# Substitutions in an antibody Fv against a DUF2293 domain-containing protein

The target was a DUF2293 domain-containing protein from Hyphomicrobiales.

Target sequence: MTTHKQRAIAKALTALLPAAPFADAEEIRRAATAPHMKHLPPTIALWLATIAYIRHTYTDYDSLRDEGYDKDSARHFTCDAINEKLAEWNATRYLDPNEREE

Starting Fv, with the heavy and light chains each numbered sequentially: VH: QVQLVQSGAEVKKPGASVKVSCKASGYTINVLTIHWVRQAPGQGLEWMGRIAIIIDKTKYAPRLQDRVTMTRDTSTSTVYMELSSLRSEDTAVYYCARGTARRLLTIAYWGQGTTVTVSS VL: DVVMTQSPLSLPVTLGQPASISCKSSQSLLKKKNISLLNWFQQRPGQSPRRLIYEASKRQSGVPDRFSGSGSGTDFTLKISRVEAEDVGVYYCMQSLQVPFTFGQGTRLEIK

Predicted structure:
């Protein structure tokens, strides 16, 4: 990932998640700059990394999957928990329950 | 807000079975798991098991797994707990309990309780 | 099974004074990002239990701010900053990390 794109992601992160704790913000920034993300625009890479991080770190998603819920159901039932964390961080974007996640 | 309303008190003889119902009031998708917890007179709380309503999957406490069965009726938003081969030590208040929309698999809210008395 | 041990089992308290209840687990209750799956419940006389605290330190909606939880891993504390008459009852900790969910023995809080 180029230094220019890394700076764009860092700037977008501050705008998206102005109140995220430093440790959480750094995990999200690292995920958004991962090699498999390098083909994505910075704001898209950041958004996908943010949602994936919150889902696996701060919701029951993984536990629901272990219980036998399929991916679509587990995503559906954890949407409110993701949005609660986003609100706690004063996020400027929220997950729409009907929005597809790539 | 989803409330859990349980069936009324039961008196049973040793060796019988009891089936307690727990109804989620209103229409809700956010009640995915119902737990059952019992409390013998003057005693603490014992988790009995849980049912994941949508996928119809149960997990039981090992001490009770041979005697407890949990089922659901999604058309009435009701779950059932059946305890067989009753003994006097099964005398207790039986509670159903649920999580929240954001914490789905835990215990946050409790039903009013159902007293089951087992006596000869 | 995870064994949950509370102390004290009986806690007489003067109105307006603080109270503190300890809960210890036989194994770590930590999940991802240092979230501890430890819950506190209050059971008033003749009533169903109600949740006070979840994830060790998060207060349930509608619970007064005089209740606070702390601790991580295996050692947890419930504190009441100023005990009121309505706080009489039995307090239970519960681990929700793994089935079977297990409770502490309970701490009976009484006004002396």
């Amino acid at each position: 990932m180029t230094t220019h794109k890394q700076r764009a992601i860092a700037k977008a992160l501050t705008a998206l998640l102005p109140a995220a704790p430093f440790a959480d913000a750094e995990e999200i920034r690292r995920a958004a700059t991962a090699p498999h993300m390098k083909h994505l625009p910075p704001t898209i890479a950041l958004w996908l990394a943010t949602i994936a991080y919150i889902r696996h770190t701060y919701t029951d998603y993984d536990s629901l999957r272990d219980e036998g819920y399929d991916k679509d159901s587990a995503r559906h039932f954890t949407c409110d928990a993701i949005n609660e964390k986003l609100a706690e961080w004063n996020a400027t974007r929220y997950l729409d329950p009907n929005e597809r996640e790539e | 807000q989803v409330q859990l309303v349980q069936s009324g008190a039961e008196v049973k003889k040793p060796g019988a079975s009891v089936k307690v119902s727990c109804k989620a009031s209103g229409y809700t998708i956010n009640v995915l798991t119902i737990h059952w917890v019992r409390q013998a007179p003057g005693q603490g709380l014992e988790w009995m098991g849980r049912i994941a309503i949508i996928i119809d999957k149960t997990k039981y406490a090992p001490r009770l797994q041979d005697r407890v069965t949990m089922t659901r009726d999604t058309s009435t938003s009701t779950v059932y707990m059946e305890l067989s081969s009753l003994r006097s030590e099964d005398t207790a208040v039986y509670y159903c309990a649920r999580g929240t929309a954001r914490r789905l698999l835990t215990i946050a809210y409790w039903g009013q309780g159902t007293t089951v008395t087992v006596s000869s | 099974d995870v064994v949950m041990t509370q102390s004290p089992l009986s806690l007489p308290v003067t109105l307006g004074q603080p109270a503190s209840i300890s809960c210890k687990s036989s194994q770590s209750l930590l999940k991802k990002k240092n979230i501890s799956l430890l819950n506190w419940f209050q059971q008033r006389p003749g009533q169903s239990p109600r949740r006070l605290i979840y994830e060790a330190s998060k207060r349930q909606s509608g619970v007064p701010d005089r209740f606070s939880g702390s601790g991580s891993g295996t050692d947890f504390t419930l504190k009441i900053s100023r005990v009121e008459a309505e706080d009489v009852g039995v307090y239970y900790c519960m681990q929700s990390l793994q089935v079977p969910f297990t409770f502490g023995q309970g701490t009976r809080l009484e006004i002396k």

All structures and binding effects described here were predicted by computation, and none was measured at the bench.

## Light CDR-L1

The first variant made the substitution light K31M in the starting design, which served as the reference. The lysine, in CDR-L1, only brushed target S63. The variant ranked far worse and was dropped. It could not be placed on the target with confidence, so the methionine's contacts were unknown. So faint an original contact did not explain the loss, though the positive charge may have mattered near an acidic stretch that included target D60 and D62.

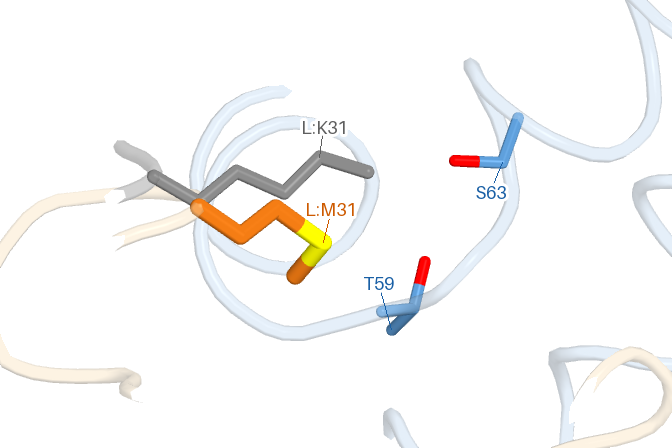
Light K31M beside target T59 and S63, with the old side chain in gray, the new one in orange and target residues in blue. Throughout, dashed lines are the polar contacts of just the one model drawn; a bond that most other predictions lack is treated as absent in the text.

Light I35T put a smaller, polar side chain in place of an isoleucine that packed against target Y58. Predicted binding was about the same, and the reference stood. The threonine made no steady target contact, while light K33 now lay against target Y58. That neighbor may have made up for the lost packing.

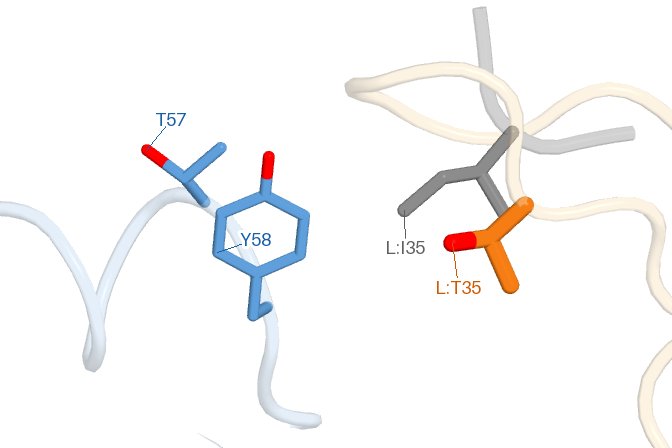
Light I35T, shown with target T57 and Y58.

Light K33N shortened and neutralized a lysine that hydrogen-bonded to target Y53 and rested on target T57. This variant scored level with the reference and was not kept. The asparagine still touched T57 but made no bond to Y53, suggesting that neither that bond nor this particular charge contributed much.

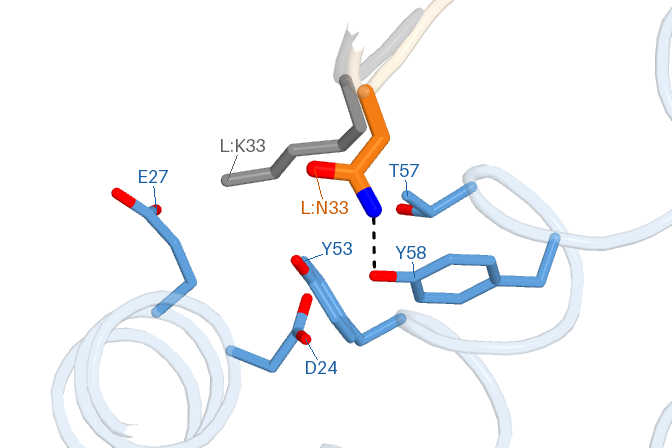
Light K33N among target D24, E27, Y53, T57 and Y58.

## Heavy CDR-H3 at target S63 and L64

Heavy L105Y introduced a large aromatic side chain where a leucine packed against the helical target residues S63 and L64. Predicted binding was far weaker, so the leucine stayed. No reliable pose emerged to show the tyrosine's contacts. One plausible reading was that a rigid ring with a polar group fitted poorly where the loop met the helix.

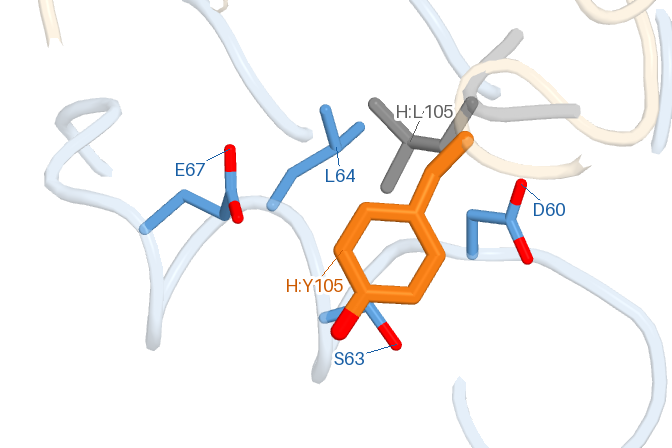
Heavy L105Y with target D60, S63, L64 and E67.

Heavy L105H exchanged the same leucine, lying on target S63 and L64, for an imidazole ring. The variant ranked worse than the reference and was discarded. Its placement on the target was also uncertain. Histidine cost less than tyrosine, which was consistent with a site that preferred aliphatic carbon and tolerated the larger ring least, although shape and polarity could not be separated as causes.

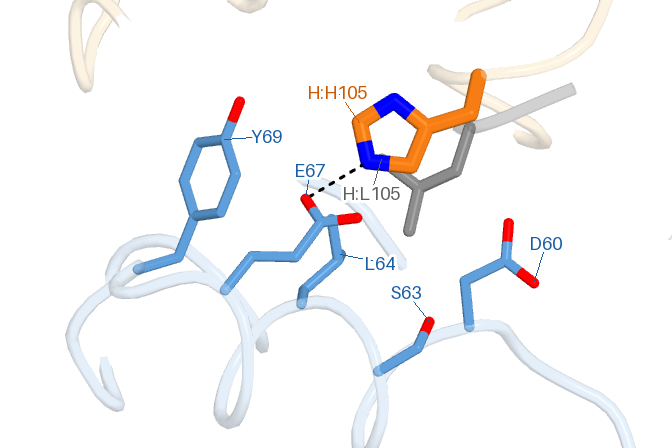
Heavy L105H with target D60, S63, L64, E67 and Y69.

## Basic side chains across the interface

Light K58N removed a positive charge in CDR-L2 that sat close to the like charge of target K85. The ranking hardly moved, and the lysine was retained. The asparagine had no consistent contact with the target. Any repulsion it relieved was probably small, since flexible lysines can turn away from each other into solvent.

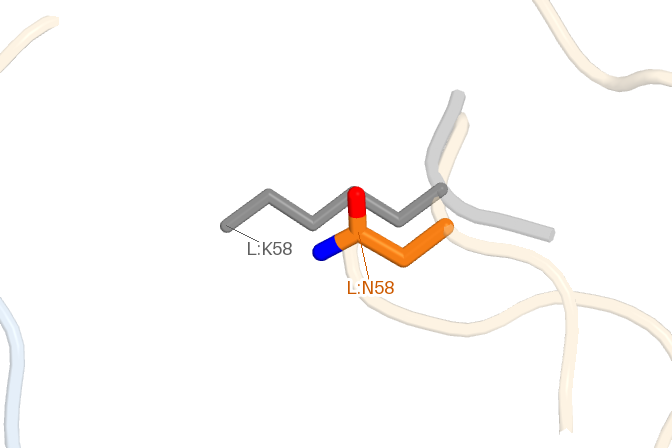
Light K58N, with no target residue near enough to be drawn.

Light K32R changed a CDR-L1 lysine that formed a salt bridge with target D62, hydrogen-bonded to the backbone of target H56 and packed against H56 and T57. The variant scored about the same as the reference and was set aside. Arginine preserved the salt bridge, the backbone bond and the contact with T57, losing only the packing on H56. Either long, positive side chain appeared able to serve these partners.

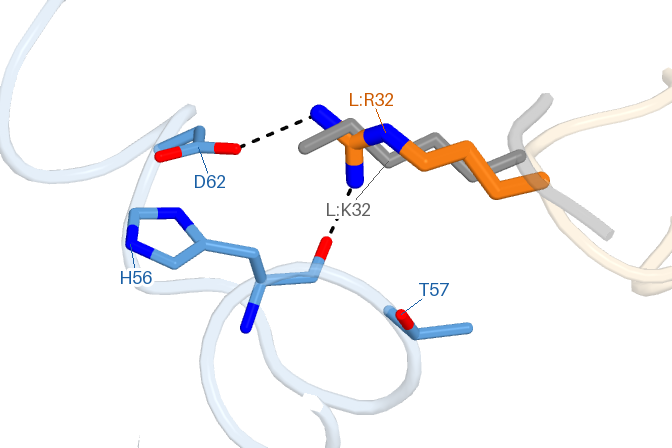
Light K32R next to target H56, T57 and D62.

In CDR-H3, heavy R102Y replaced an arginine that lay along target D80 and E84 and formed a salt bridge with E84. Predicted binding was essentially unchanged, leaving the reference in place. The tyrosine gave up the salt bridge but covered target D80, A81 and E84. Broader packing may have offset the lost charge, or the salt bridge from neighboring heavy R103 to E84 may have been enough.

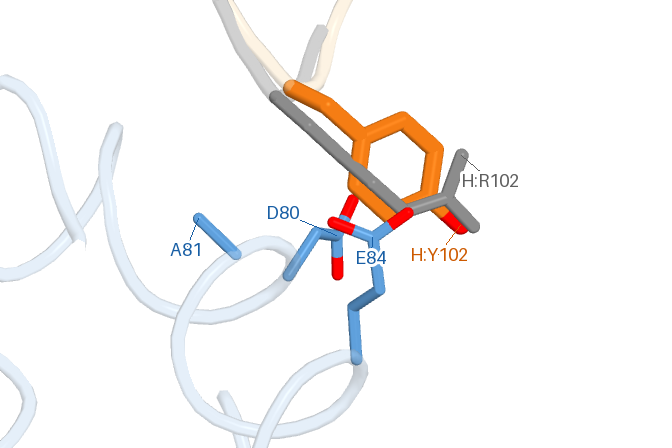
Heavy R102Y alongside target D80, A81 and E84.

Heavy K57R swapped one basic residue for another in CDR-H2, where the lysine donated a hydrogen bond to the backbone of target E67. It ranked on a par with the reference and was not carried forward. The arginine merely grazed E67. The backbone bond therefore seemed dispensable, at least while a positive charge remained near this acidic surface.

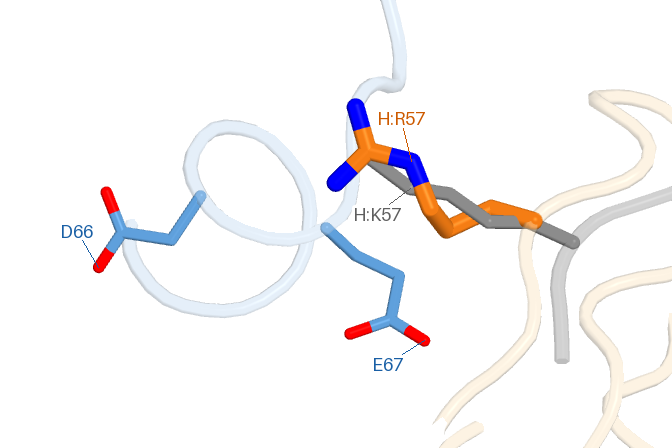
Heavy K57R near target D66 and E67.

## Heavy CDR-H1 and CDR-H2

Heavy I29L moved the branch point of a CDR-H1 side chain that had no steady contact with the target. The variant scored neither clearly above nor below the reference, and isoleucine was kept. Leucine likewise made no regular contact. Elsewhere, light K33 lost its hydrogen bond to target Y53, which again suggested that this bond mattered little.

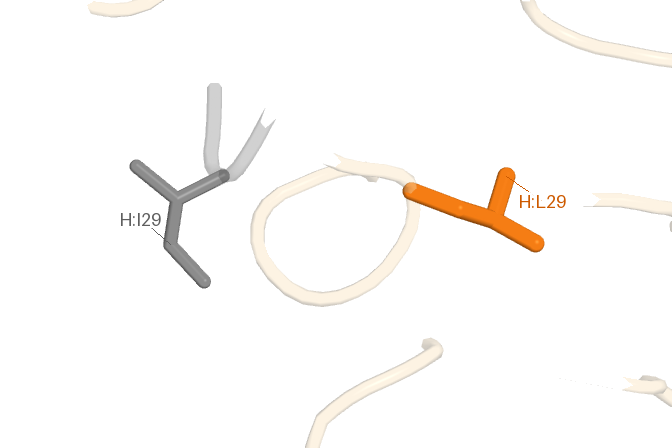
Heavy I29L, with the old binder laid onto the new pose and no target residue close enough to be drawn.

Heavy A52D placed a carboxylate in CDR-H2, where alanine had only just reached Y69, a loop residue of the target. The variant ranked better and became the reference. The aspartate hydrogen-bonded to Y69 and packed against it. Other contacts shifted as well: heavy L105 traded target S63 for D60, heavy L104 came off target L64, and heavy I55 came off target G68. The likely source of the gain was the new bond, since a tyrosine hydroxyl is a good donor to a carboxylate, though the rearrangement may have contributed. A suitable local partner apparently outweighed the cost of bringing negative charge toward a largely acidic site.

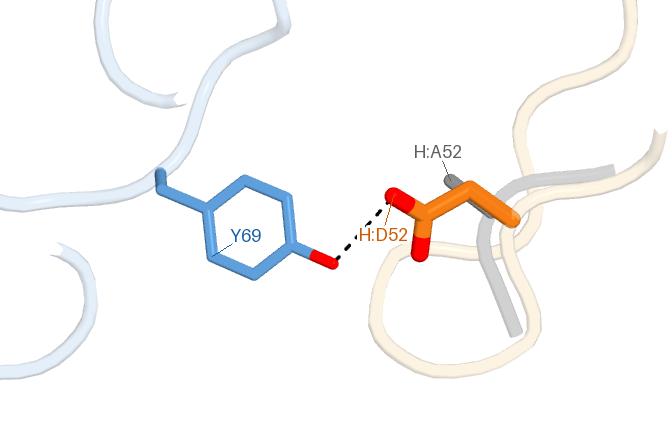
Heavy A52D, shown with target Y69.

With heavy D52 in place, heavy I54V trimmed a nearby isoleucine that packed against target Y69 and F77. Predicted binding stayed about where it was, and the substitution was not adopted. Valine reached both aromatic residues, so isoleucine's extra carbon seemed to add little.

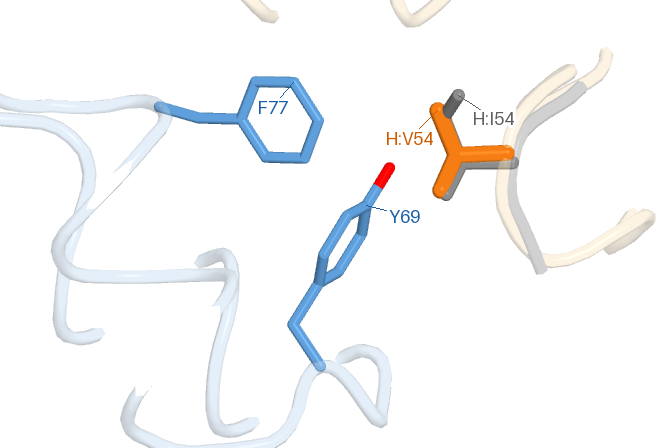
Heavy I54V with target Y69 and F77.

## The loops around target Y58, Y69 and F77

Light N34R put a long, positive side chain at a CDR-L1 position where asparagine had no steady target contact. This variant scored far above the reference and replaced it, carrying heavy D52 along. The arginine formed a salt bridge with target D24, hydrogen-bonded to target Y53 and packed against target T57 and Y58. Elsewhere, light K31 gained a hydrogen bond to the backbone of target T59 and light K58 gained a salt bridge with target E88, while heavy I54 lost its packing on target F77.

Arginine's reach probably explained much of the gain. Its stem could lie along the target surface while its guanidinium group met an acid that asparagine could not engage. The changes at other residues suggested that the Fv had also settled a little differently, which may have helped.

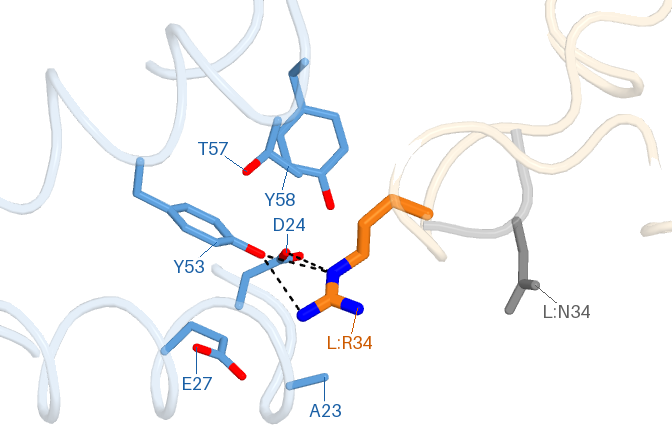
Light N34R among target A23, D24, E27, Y53, T57 and Y58.

Heavy I54V was then made in the reference carrying light R34, where the isoleucine rested on target Y69 alone. The two designs ranked about equally, and isoleucine remained. Valine held the same contact with Y69. In both backgrounds, either branched aliphatic residue seemed sufficient for this aromatic surface.

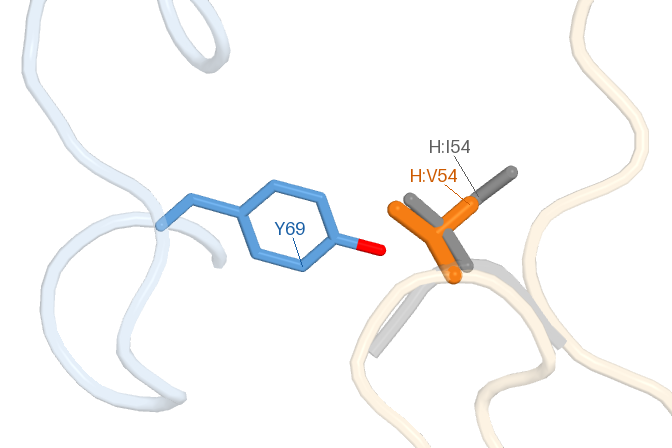
Heavy I54V beside target Y69.

Heavy A101V enlarged a CDR-H3 alanine that lightly touched target F77 and D80. There was no appreciable change in predicted binding, so the reference was unaltered. Valine's contacts with those residues were just as slight, suggesting that the added methyl groups buried little new surface.

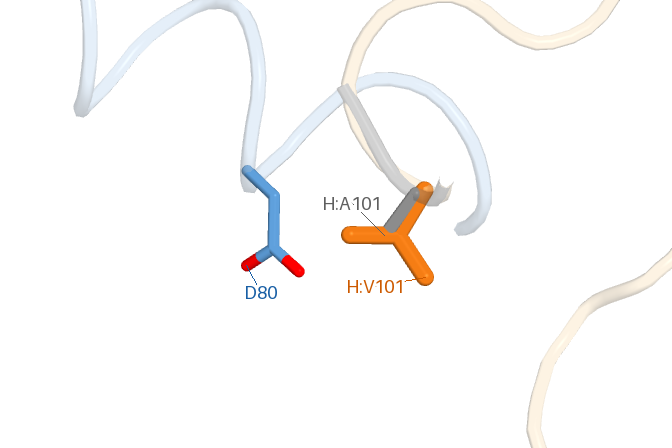
Heavy A101V near target D80.

Light S36Y brought an aromatic ring to a CDR-L1 position where serine did not regularly touch the target. The variant ranked alongside the reference and was not retained. Tyrosine found no steady partner either, and light K31 lost its bond to the backbone of target T59. The position seemed to have room for bulk, and that backbone bond was unlikely to have been the main benefit of light N34R.

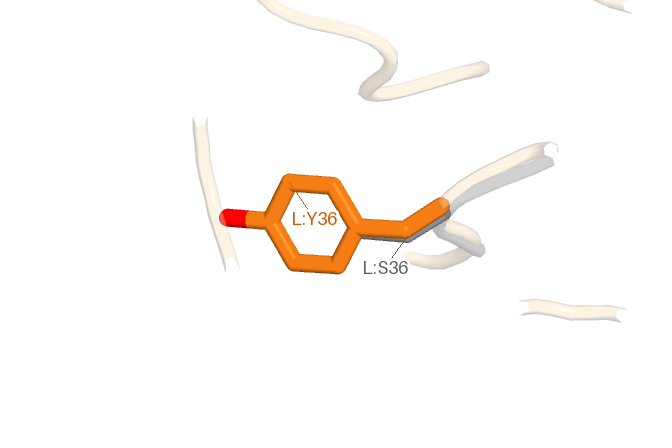
Light S36Y, with no target residue within drawing distance.

Light I35L reshaped the CDR-L1 side chain that lay against target Y58 without changing its size. It scored about even with the reference, which kept its isoleucine. Leucine packed against Y58 too. Taken with the earlier threonine variant, this suggested that the position placed few demands on side-chain shape.

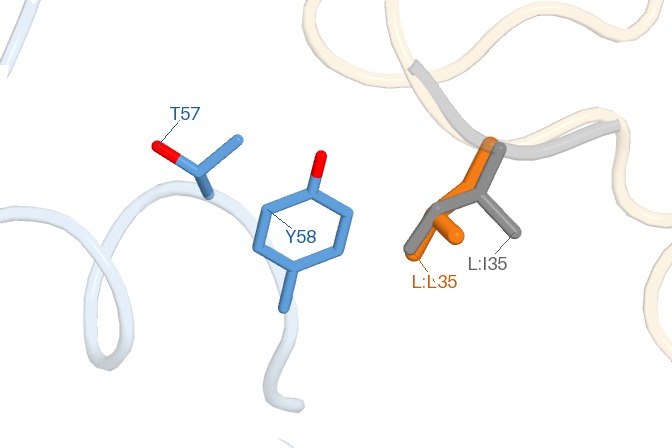
Light I35L next to target T57 and Y58.

Heavy L32M substituted a longer, unbranched side chain for a CDR-H1 leucine that rested on target F77. Predicted binding was much the same, and the leucine was kept. Methionine spread across target L64, Y69 and F77. The wider contact did not explain the flat result, though the cost of ordering a more flexible side chain may have canceled any benefit.

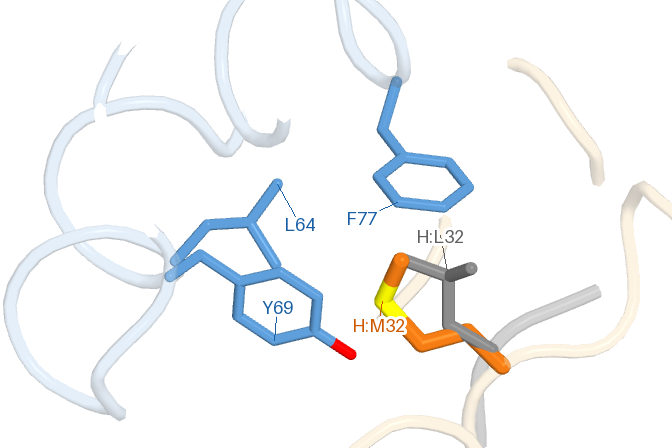
Heavy L32M with target L64, Y69 and F77.

## The whole interface

The best design overall carried heavy A52D and light N34R. It ranked far better than the starting Fv, and its interface was predicted with confidence.

Final sequence: VH: QVQLVQSGAEVKKPGASVKVSCKASGYTINVLTIHWVRQAPGQGLEWMGRIDIIIDKTKYAPRLQDRVTMTRDTSTSTVYMELSSLRSEDTAVYYCARGTARRLLTIAYWGQGTTVTVSS VL: DVVMTQSPLSLPVTLGQPASISCKSSQSLLKKKRISLLNWFQQRPGQSPRRLIYEASKRQSGVPDRFSGSGSGTDFTLKISRVEAEDVGVYYCMQSLQVPFTFGQGTRLEIK

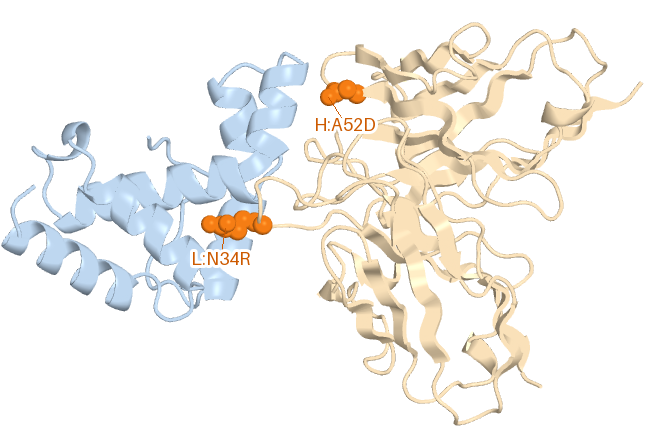
The whole final complex, with the target in pale blue, the Fv in pale orange, and heavy D52 and light R34 as orange spheres.

The predictions favored a binder that met this acidic site with long, positive side chains and supplied polar partners for its tyrosines. The clearest preference was for arginine at light 34, reaching target D24 and Y53 while lying across T57 and Y58. Next came a short hydrogen-bond acceptor, aspartate, at heavy 52 opposite target Y69.

Salt bridges surrounded those positions in the final model. Light K31 paired with target D60, light K32 with target D62, and light K58 with target E88, although it remained near target K85. Heavy R50 and K59 paired with target E67, and heavy R102 and R103 with target E84. These charges did not appear equally important. Lysine was strongly favored over methionine at light 31, whereas light 32 accepted arginine and heavy 102 accepted tyrosine. Heavy R50, K59 and R103 were never varied, and light K58 was varied only before its salt bridge appeared.

Aliphatic side chains supplied much of the packing: heavy I29, L32 and L104 on target F77, heavy I54 and I55 on target Y69, and light I35 on target Y58. Heavy L104 and L105 also lay against target D60, to which the backbone of L104 was hydrogen-bonded. Conservative exchanges at heavy 29, 32, 54 and 101 and at light 35 offered no clear predicted advantage.

The changes to avoid were tyrosine or histidine at heavy 105 and methionine at light 31. The predictions favored keeping leucine and lysine there, and seeking stronger binding where a short, little-used side chain could be extended to a specific polar partner on the target.